# Nanobody variants against an Agaricomycetes protein

A protein surface that mixes nonpolar side chains with charged ones poses a problem for a binder, which must shield the first from water without leaving the second buried and unpaired. The site considered here presents such a mixture across strands, loops and a helical stretch. It belongs to the Type I restriction enzyme R protein N-terminal domain-containing protein from Agaricomycetes.

Target sequence, possibly a single domain: MPWSQKVIRSFQAIPQNPLEKEFYGPYNKLLHTLFPAGSDFMVVPQYMKAPNAGAADFIFMFEVQVERKTVFVLEIKPSSTDLVYAGRCPLPTLYGVCAVGTQLCFYALDTGDQNAYIMPLAIPRHPTRITDTVPASRWSHHVLDTGEAKLLAVVDEIKQGCSVL

Starting nanobody: QVQLVESGGGVVQPGRSLRLSCAASGFTVETSAMGWYRQAPGKQRELVAYIVIGGLLTRYADSVKGRFTISRDNSKNTMYLQMNSLKPEDTAVYYCARYIKGPRDPDYWGQGTQVTVSS

The predicted pose of the binder on its target:
Amino acid sequence: MPWSQKVIRSFQAIPQNPLEKEFYGPYNKLLHTLFPAGSDFMVVPQYMKAPNAGAADFIFMFEVQVERKTVFVLEIKPSSTDLVYAGRCPLPTLYGVCAVGTQLCFYALDTGDQNAYIMPLAIPRHPTRITDTVPASRWSHHVLDTGEAKLLAVVDEIKQGCSVL
Amino acid sequence: QVQLVESGGGVVQPGRSLRLSCAASGFTVETSAMGWYRQAPGKQRELVAYIVIGGLLTRYADSVKGRFTISRDNSKNTMYLQMNSLKPEDTAVYYCARYIKGPRDPDYWGQGTQVTVSS
């Protein structure tokens, strides 16, 4: 199902040169479209310390849960950090999205492998040069364009997987 | 409208390599979970390799780990299986498959391509 006009307008209303927090509302609205309040899914906003950043670095994210178990993660502005995974996932694949503005990078974790890393791996910073940790080739899916089809596919897999738990 | 066409099978000696291709039409490989299955004579079809939506993760049967690699090329809408260090036990018809409802039940299959590993 394509995004409603109300979701589209919420992204279009974001001002030029926006602060990170200007994206919290539109993504919250999007997630409640994908996981409606009447469903068994709970959309949980979280503010978390970045796992490998300086002590003051925090990440805002949404965690989607069923029976208090994580089935999807959307993280906003993780320019210097990996996608954060904090809960147990009952599905064989935990999908996640990292958003820098309206540009999305998709992530996945194999929940059946204790040694698995969240993929794709973080881009390591060069010790003496400026490193682009959010390259356009990775954040290549606009939420209102190619990101729509990919998000819908991921959400459909999550819902199907949860329906047989 | 959905079509999966395998190619690249053949007869090879043990220890050699083959690359199978699965050309897809009627859907986009990037937004689909897909897999390779194989069926040897007298055996059930078994999952060989699986790639999740977006290509972010791959899974392999234990018997092929370290030897086979599933991949895709979104610009060609094609999935691949690189098969290295082939063994006689890899002899089978190989099928590509697509999943809409998750990894348990593929909804579309290709016609299959024969791989025979013999000296």
């Amino acid at each position: 199902m394509p995004w409603s006009q109300k979701v589209i307008r919420s992204f279009q209303a974001i001002p030029q040169n926006p602060l990170e927090k200007e994206f919290y509302g539109p993504y919250n609205k999007l997630l409640h479209t994908l996981f409606p309040a009447g469903s068994d899914f709970m959309v949980v906003p979280q503010y978390m310390k970045a796992p490998n950043a300086g002590a003051a670095d925090f990440i805002f994210m949404f965690e989607v849960q069923v029976e208090r178990k994580t089935v999807f993660v959307l993280e906003i502005k993780p320019s210097s950090t990996d996608l954060v995974y904090a809960g147990r996932c009952p599905l064989p694949t935990l999908y996640g999205v990292c958003a820098v503005g309206t540009q999305l990078c998709f992530y996945a974790l194999d929940t059946g492998d204790q040694n698995a890393y969240i993929m794709p791996l973080a881009i390591p910073r060069h010790p003496t040069r400026i490193t682009d940790t959010v390259p356009a080739s990775r954040w290549s899916h606009h939420v209102l364009d190619t990101g729509e089809a990919k998000l819908l596919a991921v959400v459909d897999e999550i819902k199907q997987g949860c329906s047989v738990l | 409208q959905v079509q999966l066409v395998e190619s690249g099978g053949g007869v090879v000696q043990p220890g050699r390599s083959l690359r199978l291709s699965c050309a897809a039409s009627g859907f986009t490989v990037e937004t689909s979970a897909m897999g390779w299955y194989r069926q040897a004579p007298g055996k059930q079809r078994e999952l060989v390799a699986y790639i999740v939506i977006g290509g972010l993760l791959t899974r392999y049967a234990d018997s092929v780990k370290g030897r086979f690699t599933i991949s895709r090329d979104n610009s060609k809408n094609t999935m691949y299986l690189q098969m290295n260090s082939l063994k006689p036990e890899d002899t089978a018809v190989y099928y590509c498959a697509r999943y809409i409802k998750g990894p348990r039940d593929p909804d579309y299959w290709g016609q299959g391509t024969q791989v025979t590993v013999s000296s």

All structures and outcomes are inferred from computational predictions, and none is measured. Residues are numbered sequentially along each chain, without an antibody scheme, and belong to the binder unless assigned to the target. Each candidate is made from, and compared with, the best design so far, called the incumbent.

## L57M

In CDR2, L57 rests against target A108, L109, D110 and M119. Changing it to methionine is predicted to be very harmful. No reliable complex emerges, so the starting design remains the incumbent. A flexible, unbranched chain may fit this surface less well than leucine.

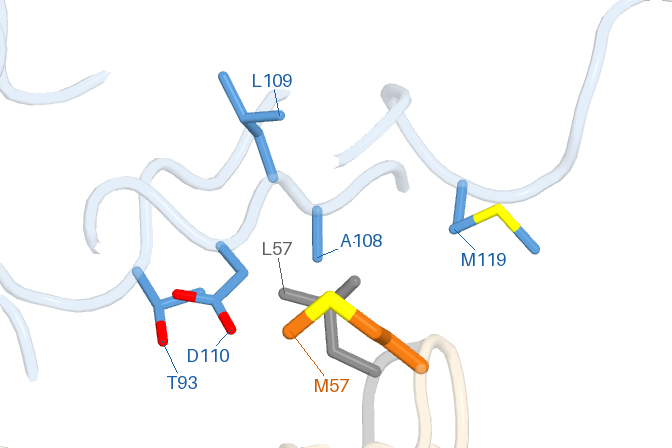
L57M near target T93, A108, L109, D110 and M119, with the old side chain gray, the new one orange and target residues blue. Throughout, dashed lines are the polar contacts of just the one model drawn; only those that persist from model to model count as bonds in the text.

## V52F

Phenylalanine replaces V52, a CDR2 residue lying against target Y95. The change is predicted to be severely harmful, and the binder's placement becomes uncertain. The ring is plausibly too large for the space valine occupies.

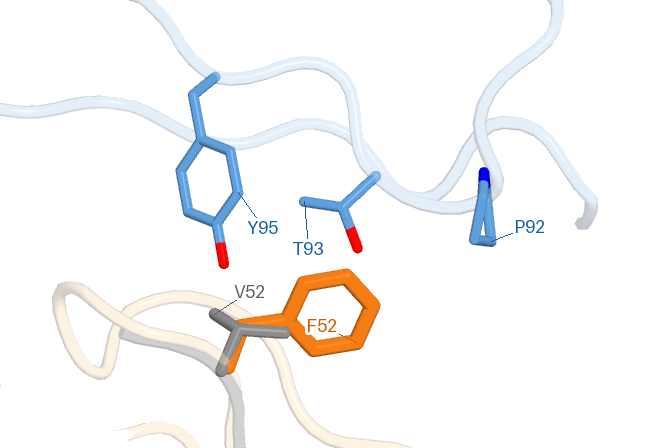
V52F laid onto the incumbent's pose, near target P92, T93 and Y95.

## G54R/L57I

This candidate alters two CDR2 residues: G54, which grazes target K150, and L57, which meets target A108, L109, D110 and M119. Together the changes are predicted to be very harmful, leaving no trustworthy pose. Arginine might repel the target lysine, or isoleucine's branching might fit poorly, but their effects cannot be separated.

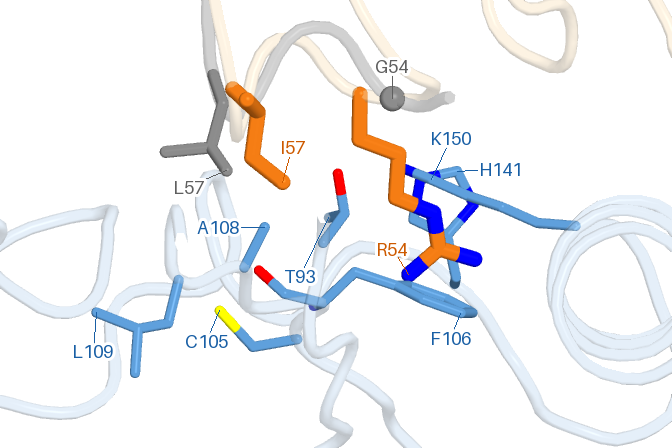
G54R/L57I laid onto the incumbent's pose, with target residues including F106, A108, L109 and K150.

## E30D/G54F

Aspartate replaces CDR1 residue E30, which hydrogen-bonds to target H141 and pairs with target K150, while phenylalanine replaces G54 beside that lysine. The pair is predicted to be helpful and gives a new incumbent.

D30 keeps the salt bridge but not the hydrogen bond, and F54 lies against target F106, K150, A153 and V154. T31 shifts from target A149 and K150 to target A153, L56 reaches target Y95, and I100 meets target Q160. I53 loses its backbone hydrogen bond to target Y95. Added nonpolar burial probably outweighs the losses, although neither change is tested alone.

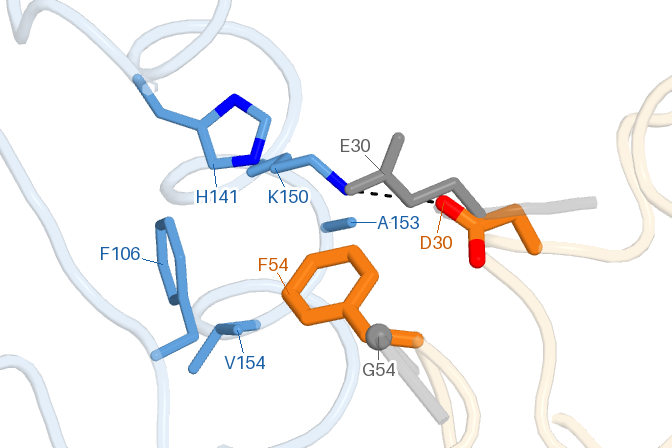
E30D/G54F with target F106, H141, K150, A153 and V154.

## I53V

CDR2 residue I53 touches target Y95 and V154, spanning strand and helix. Shortening it to valine is predicted to be strongly harmful. The model no longer places the binder with confidence, suggesting that isoleucine's extra carbon fills an important space.

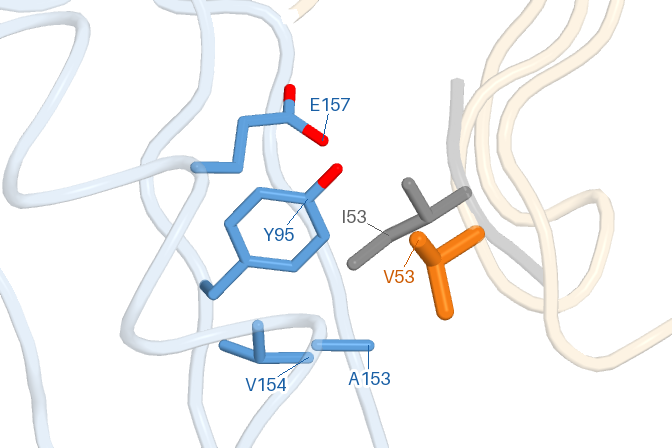
I53V with target Y95, A153, V154 and E157.

## L56Y

Tyrosine takes the place of L56, which extends from CDR2 onto target strand residues Y95, F106, Y107 and A108. The predicted effect is very harmful, with no dependable pose. This surface may lack room for a rigid ring with a polar tip.

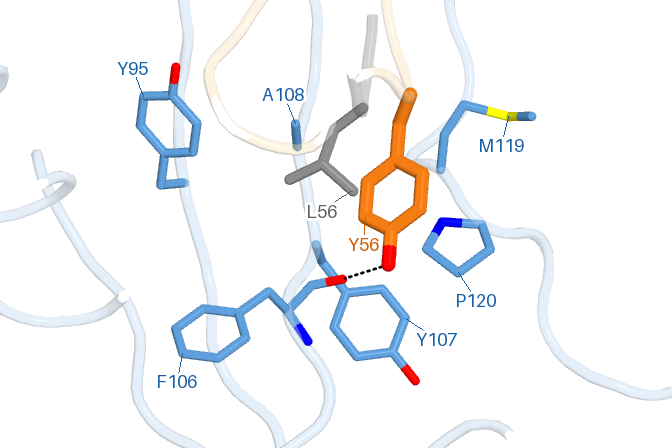
L56Y with target residues including Y95, F106, Y107 and A108.

## R59I

R59 in CDR2 forms a salt bridge with target D110. Isoleucine here is predicted to be harmful and is not retained. I59 still touches target D110, while F54 loses target F106. Setting a nonpolar group against a carboxylate probably displaces water without offering a polar partner.

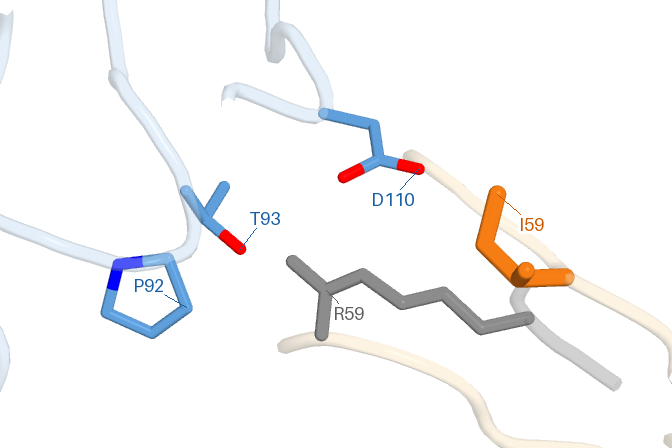
R59I with target P92, T93 and D110.

## R59I/I100G

The same change to R59, the partner of target D110, now accompanies glycine in place of CDR3 residue I100, which contacts target Q160. This combination is predicted to be harmful. I59 again abuts target D110, G100 scarcely reaches target Q160, and P103 gains contact with target P92. Removing the CDR3 side chain evidently does not rescue R59I.

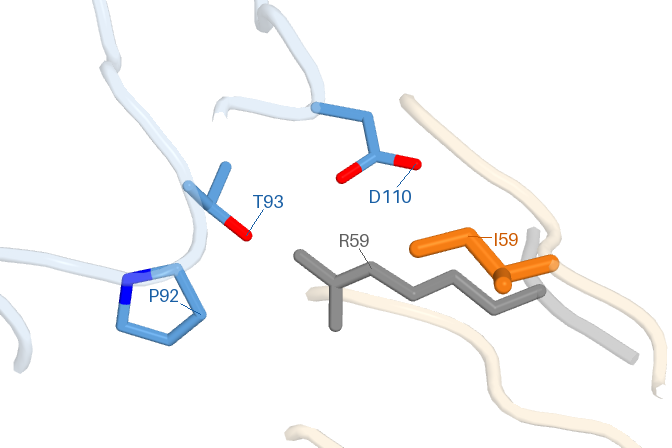
R59I in the R59I/I100G candidate, with target P92, T93 and D110.

## P103G

Glycine replaces P103, a CDR3 residue in marginal contact with target P92. Predicted to be helpful, the change joins E30D/G54F in the incumbent.

G103 itself hardly touches the target, but K101 gains a salt bridge with target D156 and packs against target D156 and E157. Meanwhile D30 loses its salt bridge to target K150, T31 leaves target A153, and F54 leaves target F106. Releasing proline's backbone constraint likely lets CDR3 settle against the acidic part of the helix.

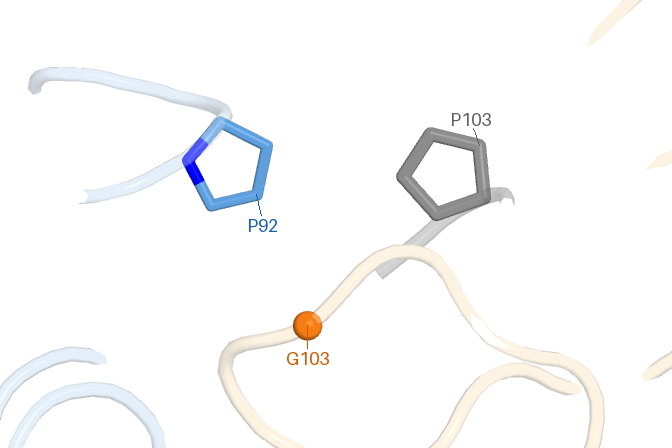
P103G near target P92, with the previous binder laid onto the new pose.

## V52S

V52, still against target Y95, becomes serine. The change is predicted to be harmful. S52 makes little contact with the ring, and K101 loses its packing against target E157. Taken with V52F, this suggests a need for a compact nonpolar side chain.

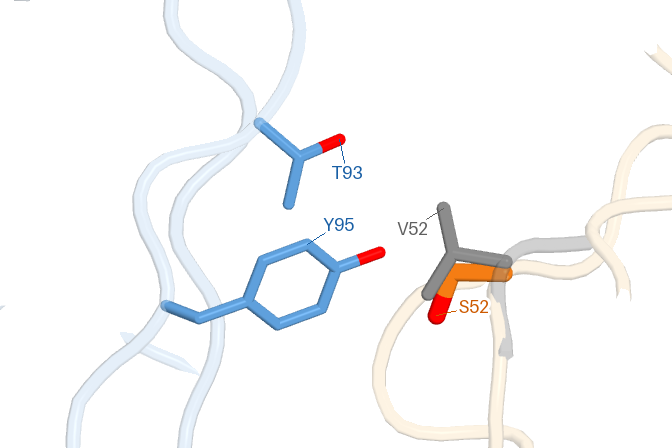
V52S with target T93 and Y95.

## G102R

The backbone of CDR3 residue G102 hydrogen-bonds to target E157. Introducing arginine is predicted to be harmful. R102 pairs with target E157 and touches target G161, and the contacts that D30, T31 and F54 lost with P103G return. However, K101 gives up its salt bridge to target D156 and its packing against target D156 and E157. The new charge pair apparently displaces a better loop arrangement.

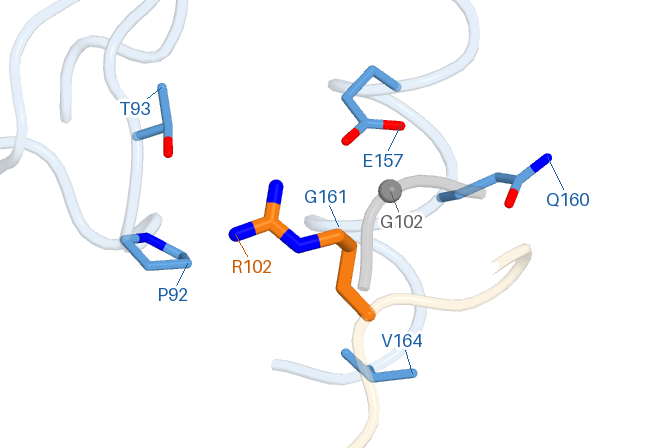
G102R with target residues including E157, Q160 and G161, the previous binder laid onto the new pose.

## R59G

Glycine removes the R59 side chain, which pairs with target D110. This is predicted to be helpful, and the candidate becomes the incumbent. G59 has no persistent target contact, but L57 recovers packing against target A108, L109 and M119.

The salt bridge is thus dispensable in this background. Glycine may let CDR2 seat more closely, whereas isoleucine, tried before P103G, left nonpolar bulk against the target carboxylate.

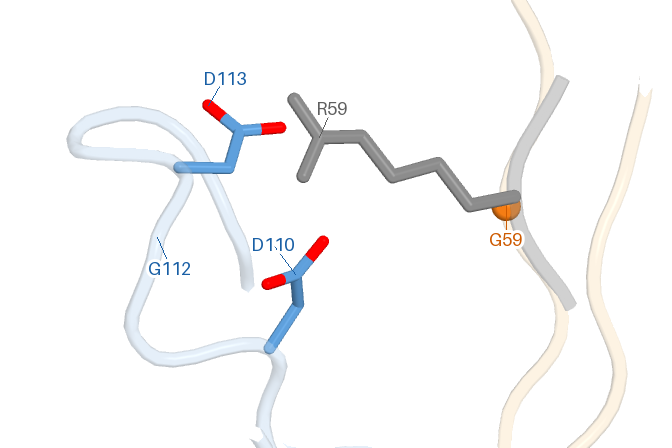
R59G with target D110, G112 and D113.

## L57F

L57, again touching target A108, L109, D110 and M119, is enlarged to phenylalanine. The predicted effect is harmful. F57 keeps those neighbors and adds target T93, while D30, T31 and F54 regain contacts. Yet V52 loses target Y95, and K101 stops packing against target E157. The ring may nudge the binder away from more valuable interactions.

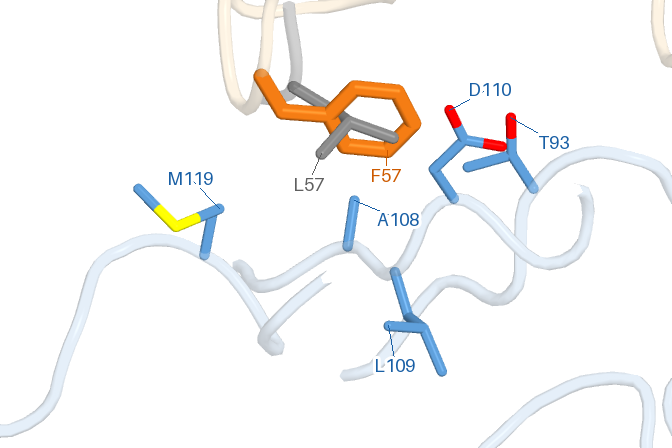
L57F with target T93, A108, L109, D110 and M119.

## G102D

Aspartate replaces G102, whose backbone bonds to target E157. This change is predicted to be very harmful, and no convincing complex results. Charge repulsion is plausible, though the arginine result suggests that the loop also benefits from glycine's small size or flexibility.

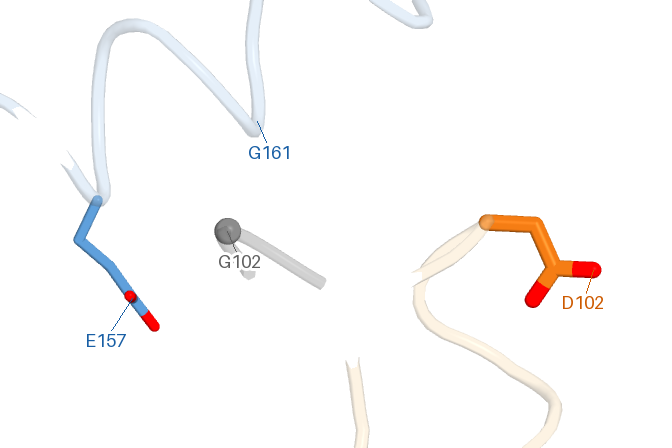
G102D laid onto the incumbent's pose, near target E157 and G161.

## Y50F

Y50 in CDR2 hydrogen-bonds to target D110, and phenylalanine removes only its hydroxyl. That deletion is predicted to be severely harmful. The pose becomes unreliable, suggesting that this hydrogen bond is an important anchor in an incumbent lacking R59.

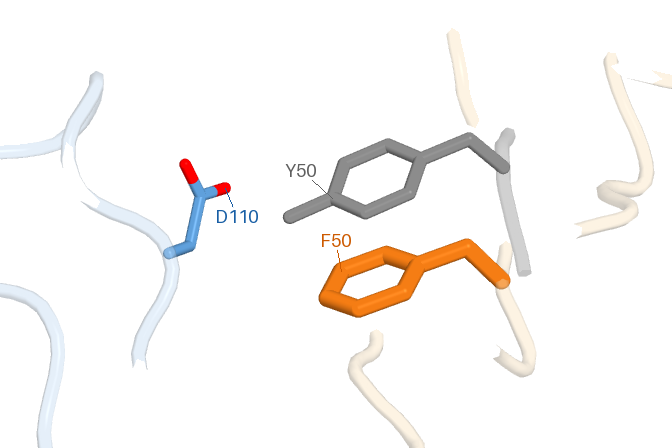
Y50F beside target D110.

## F54E

Glutamate replaces F54, which covers target K150, A153 and V154. The change is predicted to be very harmful, with no well-defined binding arrangement. Any attraction to the target lysine probably cannot repay losing the ring and placing a charge against nonpolar helix residues.

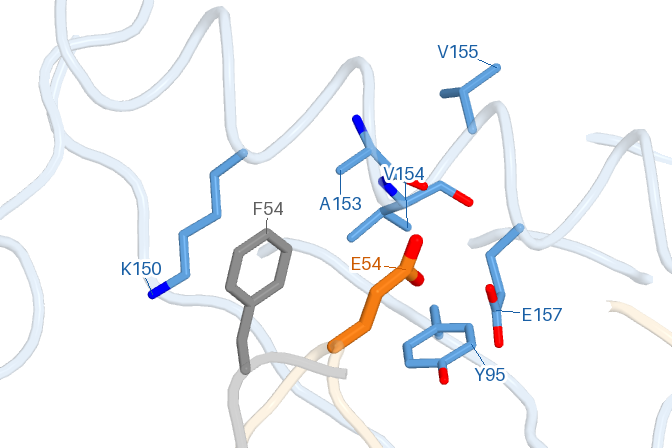
F54E laid onto the incumbent's pose, with target residues including K150, A153, V154 and E157.

## E30D/G54F/R59G/P103G

The best design overall carries these four changes. It is predicted to be far better than the start, and its interface is modelled with confidence.

Final nanobody: QVQLVESGGGVVQPGRSLRLSCAASGFTVDTSAMGWYRQAPGKQRELVAYIVIFGLLTGYADSVKGRFTISRDNSKNTMYLQMNSLKPEDTAVYYCARYIKGGRDPDYWGQGTQVTVSS

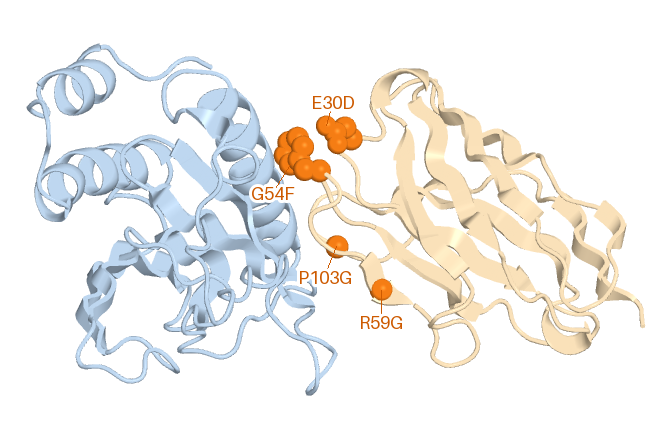
The final complex, with the target pale blue, the binder pale orange and side chains that differ from the start as orange spheres.

The predictions favor a closely fitted nonpolar CDR2. They prefer compact valine at 52 against target Y95, isoleucine at 53 reaching target Y95 and V154, and phenylalanine at 54 over target K150, A153 and V154. Leucine suits both 56, against target Y95 and F106, and 57, against the target patch around A108 and M119.

Around this core, the favored design meets the target's acidic residues with polar partners. The Y50 hydroxyl and R104 engage target D110, with R104 also bonding to target P92 and T93, as R59 originally did. K101 pairs with target D156 and E157, and the G102 backbone bonds to the latter. Glycine is preferred at 59, 102 and 103, probably because it lets neighboring residues settle.

The predictions disfavor aromatic rings at 52, 56 and 57, smaller side chains at 52 and 53, charge at 54 or 102, isoleucine at 59 and loss of the hydroxyl at 50. Even methionine is a poor substitute at 57. Overall, they favor preserving the fit of CDR2 and the reach of K101 over adding contacts that disturb either.